The starting design was a 73-residue minibinder that laid a three-stranded sheet against a GNAT-family N-acetylglutamate synthase from Micromonospora.

Target sequence: MASIQVRPAGPGDHADLAALHEREWGGPYVVVHDTRYDLRELPTLVAVDGAGGFAGALVHRLADNGLEVVSLAATAPGNGAGSALLAAAEAVATAAGAGRLWLVTTNDNLRALRFYQRRGLRIVAVDPGAVDRARAAKPSIPRLGEDDIPLHDELRLERRLTGREVRP

Starting binder sequence: MYLVYYSRDEDDNAYIYAVIYDPKTGFVLNLPLAKFDPDITDEELEEIIEKLYEEADKNPGYLVEYYEEVAKQ

Here is the predicted structure of the unmutated complex.
């Protein structure tokens, strides 16, 4: 079985995090729900594989009785980092007394939608045209996303945290 | 504190893991506990996880001990 450890990011992770964020987002900034986040300023969990290799990261924000997953990415599909990172974020949220874990993704991001729904998150809101509004302010946002799906909308996914739940 | 969860890979193989989290240090440990062929149902996985929680409630070290036994194999 693949072994993934998760821990808080440290100074030694900065280069790996920068490379991951550059590859996934074009840099350290993420814009979701009309908010611009600098990923370098937020708490980050890193995943390390059994050989000690960097396997992924999750950036989160605790506020208002919830934990927001601001970004989640793995260095390779199916390496186990996503599941381990999400479970670790749920442990962080539960220990802090947060009542829910939530995130926002875009309408084109089919891999995220599959990943999160299979792990018990549900779509709770749609913001039609949210990406269109973000693009008006930041024209570099592409018109086509994953699988050439036109980018237009944001989807909020969340799961209530009630303690000892069995999780897919 | 700990959580036990399952996940499936692209071929629907199922895996059970434990997360052990230390709020003081922020350290998180993700322990692979078991692997199952695709035909195991989610209900069966949930039953196994409930039993793991029951044993962990009785013995705080249970999940680490379970992992160590699996790792010998």
């Amino acid at each position: 079985m693949a072994s993934i450890q998760v821990r808080p990011a440290g100074p030694g992770d900065h280069a790996d995090l920068a490379a991951l964020h550059e590859r996934e987002w074009g840099g350290p900034y993420v814009v979701v729900h009309d908010t611009r986040y600098d990923l370098r300023e937020l708490p980050t969990l890193v995943a390390v594989d059994g050989a000690g290799g960097f396997a992924g990261a999750l950036v989160h924000r605790l506020a208002d009785n919830g934990l927001e997953v601001v970004s989640l990415a793995a260095t390779a599909p199916g390496n186990g980092a996503g599941s381990a990172l999400l479970a670790a974020a749920e442990a962080v949220a539960t220990a802090a007394g947060a009542g829910r874990l939530w995130l926002v993704t875009t309408n084109d991001n089919l891999r995220a939608l599959r990943f999160y729904q299979r792990r018990g998150l549900r779509i709770v809101a749609v913001d039609p045209g949210a990406v269109d509004r973000a693009r008006a302010a930041k024209p570099s946002i592409p018109r086509l996303g994953e699988d050439d799906i036109p980018l237009h909308d944001e989807l909020r996914l969340e799961r209530r945290l009630t303690g000892r739940e069995v999780r897919p | 504190m700990y959580l036990v969860y399952y996940s499936r890979d692209e071929d629907d193989n199922a895996y059970i893991y434990a997360v052990i989290y230390d709020p003081k240090t922020g350290f998180v440990l993700n322990l692979p506990l078991a692997k199952f062929d695709p035909d195991i149902t989610d209900e069966e996985l949930e039953e196994i996880i409930e039993k793991l929680y029951e044993e962990a409630d009785k013995n705080p070290g249970y999940l680490v001990e379970y992992y160590e036994e699996v790792a010998k194999q």

Binder residues Met1, Leu3, Tyr5 and Tyr21 covered an alanine-rich target helix around Ala87, Ala91 and Ala95. The binder's third strand ran along the target's first, with a backbone hydrogen bond from binder Val28 to target Val6, while binder Asp12 formed a salt bridge with target Arg118. Binding was judged from models of the complex, so structures and outcomes alike were computed, not measured. Each variant was built on, and compared with, the best design so far, called the template.

With asparagine 30 changed to glutamine, predicted binding weakened. This third-strand asparagine had rested against target Ala84. Glutamine's extra methylene may have fitted poorly there, but the variant could not be placed reliably on the target, leaving the cause uncertain.

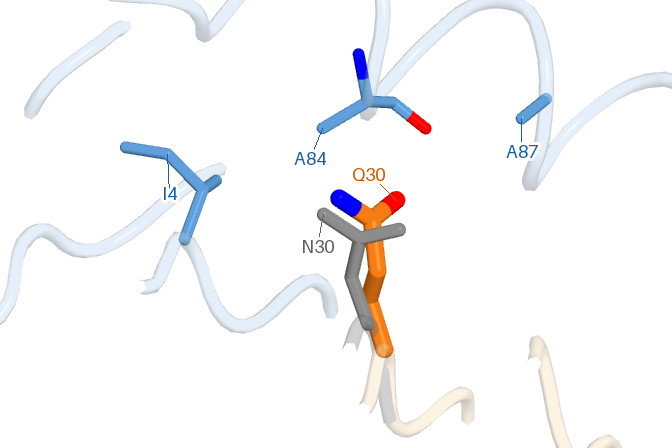
Asparagine 30 to glutamine, with the old side chain in gray, the new in orange, and target Ile4, Ala84 and Ala87 in blue. Here and below, any dashes link polar atoms that lie close in one sampled model; the text follows the consensus of the predictions, so the two can differ.

When valine 19 became alanine and leucine 33 became glycine, modelled binding got worse. The valine, on the second strand, had grazed target Ala87 and Ala91, and the leucine had grazed target Met1. Both substitutions removed hydrophobic bulk, but the binding arrangement was uncertain and neither could be blamed alone.

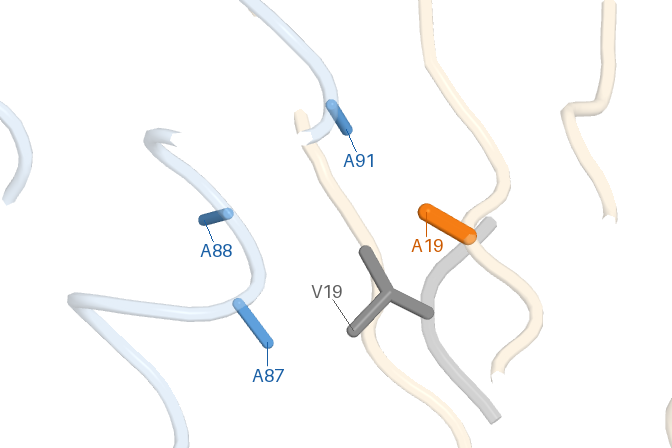
Valine 19 to alanine, with target Ala87, Ala88 and Ala91.

The leucine 3 to glutamate variant was expected to bind more weakly than the template. The first-strand leucine had lain against target Glu90 and Ala91. No dependable arrangement emerged for the variant, although a carboxylate would plausibly be unwelcome beside another glutamate and a methyl group.

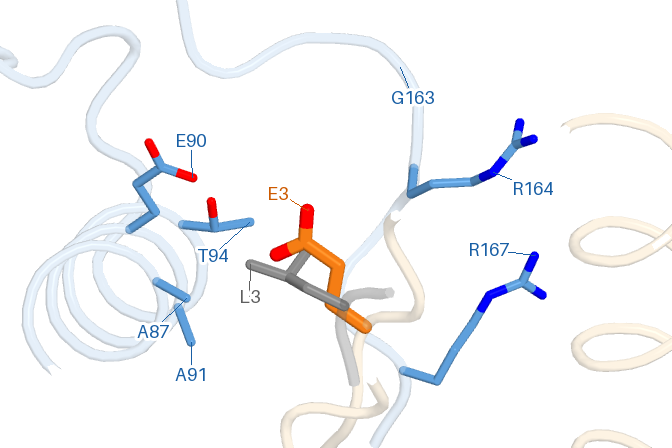
Leucine 3 to glutamate, with target residues including Ala87, Glu90 and Ala91.

With tyrosine 6 replaced by phenylalanine, the binder roughly matched the template in predicted binding. Neither ring made a lasting contact with the target, so the hydroxyl appeared to matter little. The starting design remained the template.

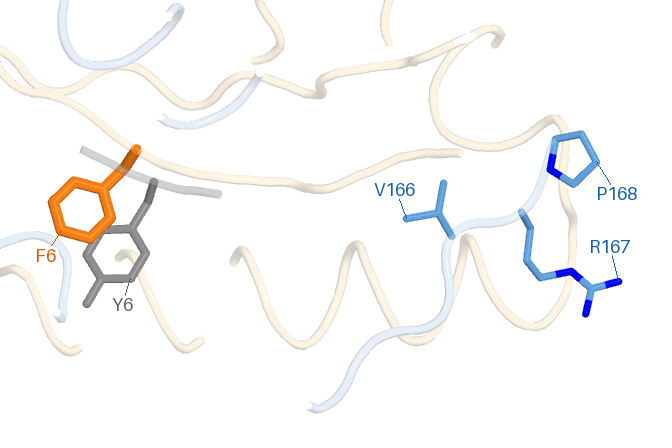
Tyrosine 6 to phenylalanine, with target Val166, Arg167 and Pro168.

Given serine 7 to aspartate and valine 19 to leucine, the binder was predicted to bind far more readily. The serine had only brushed target Ser83 and Arg119, whereas the aspartate hydrogen-bonded to the former and made a salt bridge with the latter. The leucine, longer than valine, settled onto target Ala87 and Ala88. Binder Tyr53 also gained a hydrogen bond to the backbone of target Glu165. Charge pairing and fuller packing could both have helped, and the substitutions were carried forward together.

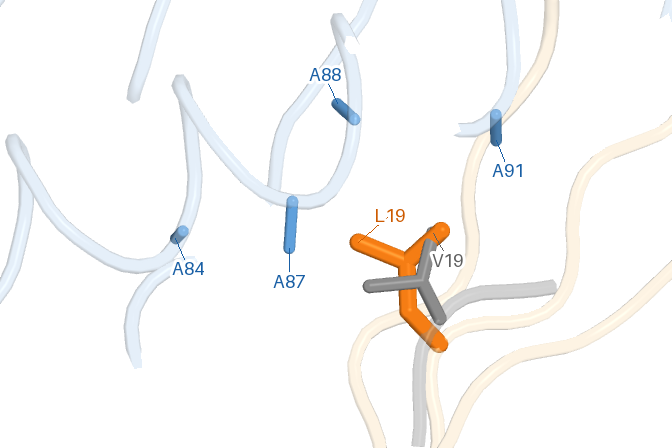
Valine 19 to leucine, with target Ala84, Ala87, Ala88 and Ala91.

The leucine 29 to asparagine variant was dropped, as its predicted binding was poorer. Both side chains only skimmed target Gln5, but neighboring binder Asn30 lost a backbone hydrogen bond to that residue. Asparagine, which favors strands less than leucine does, may have loosened the pairing.

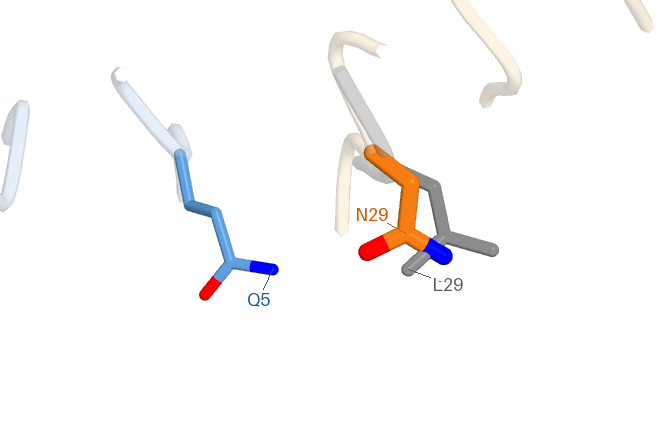
Leucine 29 to asparagine, with target Gln5.

With leucine 3 changed to isoleucine, computed binding improved. In this template the leucine touched target Ala87 and Val166, while the isoleucine met Glu90 and Ala91 instead. Binder Tyr6 gained contact with target Arg167 and Pro168, although binder Tyr2 lost its backbone bond to Arg167. Isoleucine's branched shape suits strands, but this trade of contacts did not clearly explain the gain. The variant became the template.

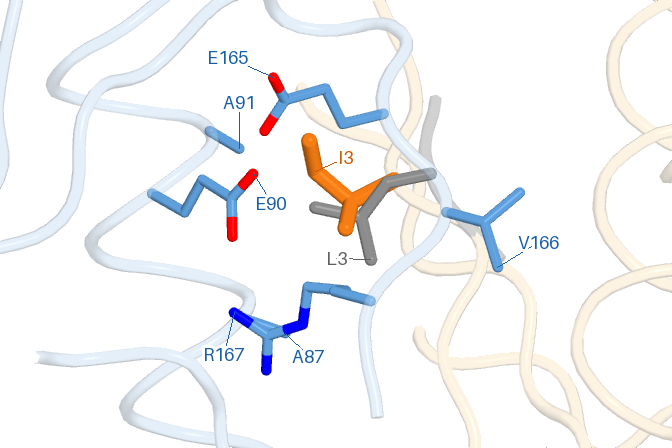
Leucine 3 to isoleucine, with target residues including Ala87, Glu90, Ala91 and Val166.

When glycine 26 became valine, predicted binding got far worse. The valine pressed against target Pro8, which the glycine had scarcely reached, and binder Glu50 lost contact with target Val166. This third-strand position may have needed glycine's small size or backbone freedom more than an added contact.

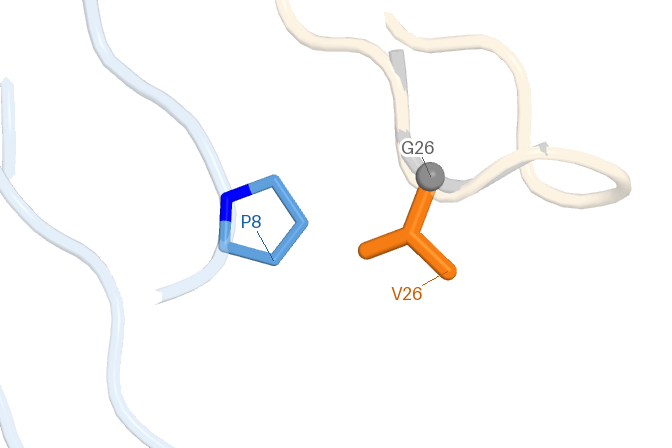
Glycine 26 to valine, with target Pro8.

The valine 28 to alanine variant was expected to bind more tightly than the template. Where the valine had leaned on target Val6, the alanine formed the backbone hydrogen bond to it seen in the starting design. The binder shifted, regaining the salt bridge from its Asp12 to target Arg118 and bringing its Phe27 against target Gln5, while its Tyr6 lost contact with the target. A smaller side chain probably let the strands pair more comfortably. The alanine was kept.

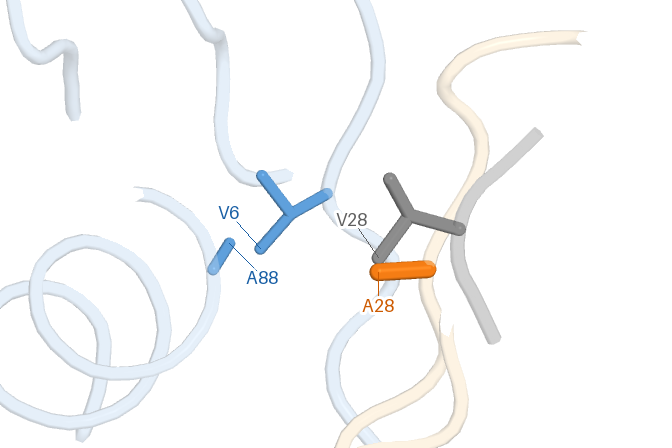
Valine 28 to alanine, with target Val6 and Ala88.

With isoleucine 3 returned to leucine and tyrosine 6 changed to arginine, the binder outperformed the template in the models. The leucine kept isoleucine's contacts with target Glu90 and Val166, gave up Ala91, and reached Ala87 and Glu165. Like the tyrosine, the arginine had no persistent target partner, but binder Glu10 gained a salt bridge with target Arg114. Both substitutions were carried forward. Since they came together, and isoleucine had done better earlier, leucine could not be credited alone.

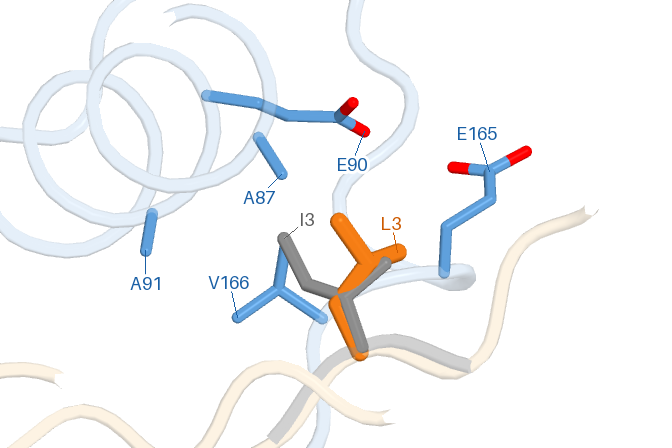
Isoleucine 3 to leucine, with target Ala87, Glu90, Ala91, Glu165 and Val166.

Given tyrosine 67 to tryptophan, the binder was predicted to bind about as before. Either ring, projecting from the binder's second helix, only grazed target Ser3, so the added bulk apparently found little to cover. The template was unchanged.

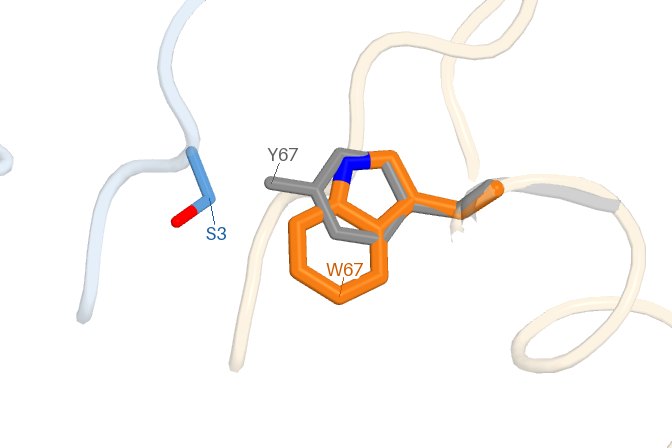
Tyrosine 67 to tryptophan, with target Ser3.

The variant combining tyrosine 5 to tryptophan with leucine 29 to methionine was dropped, with far poorer predicted binding. The tyrosine had touched target Ala87, and the tryptophan spread onto Ser83 and Ala84 as well. The methionine only brushed target Ile4 and Gln5, where the leucine had sat firmly against Gln5. Crowding at the helix, looser packing along the strand, or both could have been responsible.

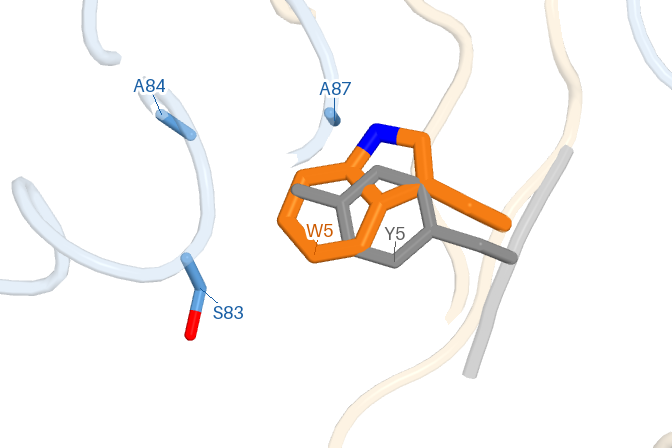
Tyrosine 5 to tryptophan, with target Ser83, Ala84 and Ala87.

With leucine 3 and tyrosine 53 both changed to phenylalanine, modelled binding weakened. The ring at position 3 met target Ala91 and Thr94 but gave up Ala87, Glu90 and Val166, and binder Met1 lost contact with Thr94. At position 53, in the binder's first helix, removing the hydroxyl eliminated the hydrogen bond to the backbone of target Glu165, and the ring moved from Arg167 toward Arg164. Either change might have accounted for the loss.

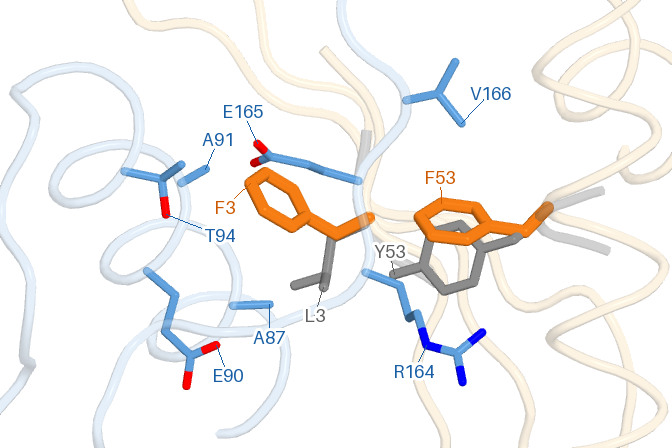
Leucine 3 and tyrosine 53 to phenylalanine, with target residues including Ala91, Thr94, Arg164 and Glu165.

When aspartate 12 became glutamate and tyrosine 53 became tryptophan, predicted binding got far worse. The longer acid kept its salt bridge with target Arg118 and also reached Arg114. The tryptophan lay along target Arg164, Glu165 and Val166, without tyrosine's hydrogen bond or its contact with Arg167. That bond was missing from both variants at position 53, suggesting that it mattered, although neither tested it alone.

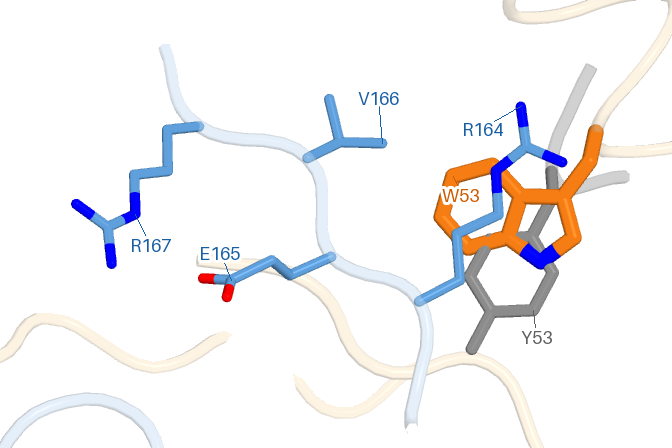
Tyrosine 53 to tryptophan, with target Arg164, Glu165, Val166 and Arg167.

The methionine 1 to arginine variant was expected to bind far more weakly than the template. The methionine had bridged target Thr94 and Ala95 on the helix and Val166 and Pro168 in the C-terminal tail. Arginine retained only Ala95 and Val166, and its charge probably suited this largely nonpolar patch poorly.

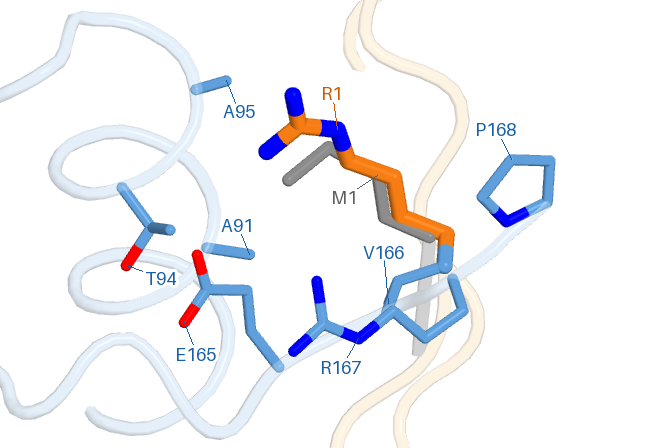
Methionine 1 to arginine, with target residues including Thr94, Ala95, Val166 and Pro168.

The best design overall therefore carried tyrosine 6 to arginine, serine 7 to aspartate, valine 19 to leucine and valine 28 to alanine. Its interface was modelled with confidence, and its predicted binding was far better than that of the starting design.

Final binder sequence: MYLVYRDRDEDDNAYIYALIYDPKTGFALNLPLAKFDPDITDEELEEIIEKLYEEADKNPGYLVEYYEEVAKQ

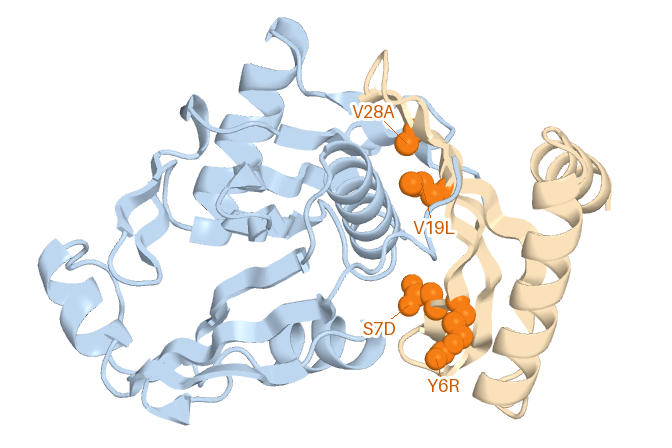
The final complex, with the target in pale blue, the binder in pale orange, and side chains that differ from the start as orange spheres.

Against this target, the predictions favored covering the alanine-rich helix and adjoining tail with medium-sized hydrophobic side chains: methionine at binder position 1, leucine or isoleucine at 3, and leucine at 19, flanked by Tyr5 and Tyr21. They favored acids at binder positions 7, 10 and 12, facing target Arg119, Arg114 and Arg118, and a tyrosine at 53 to hydrogen-bond with the tail's backbone. Along the paired strand, they preferred binder Gly26, Ala28, Leu29 and Asn30. The changes to avoid were arginine at 1, glutamate at 3, asparagine at 29, and extra bulk at 26, 28 or 30. Larger rings at 3, 5 and 53 also looked unfavorable, though each was tried only alongside another substitution.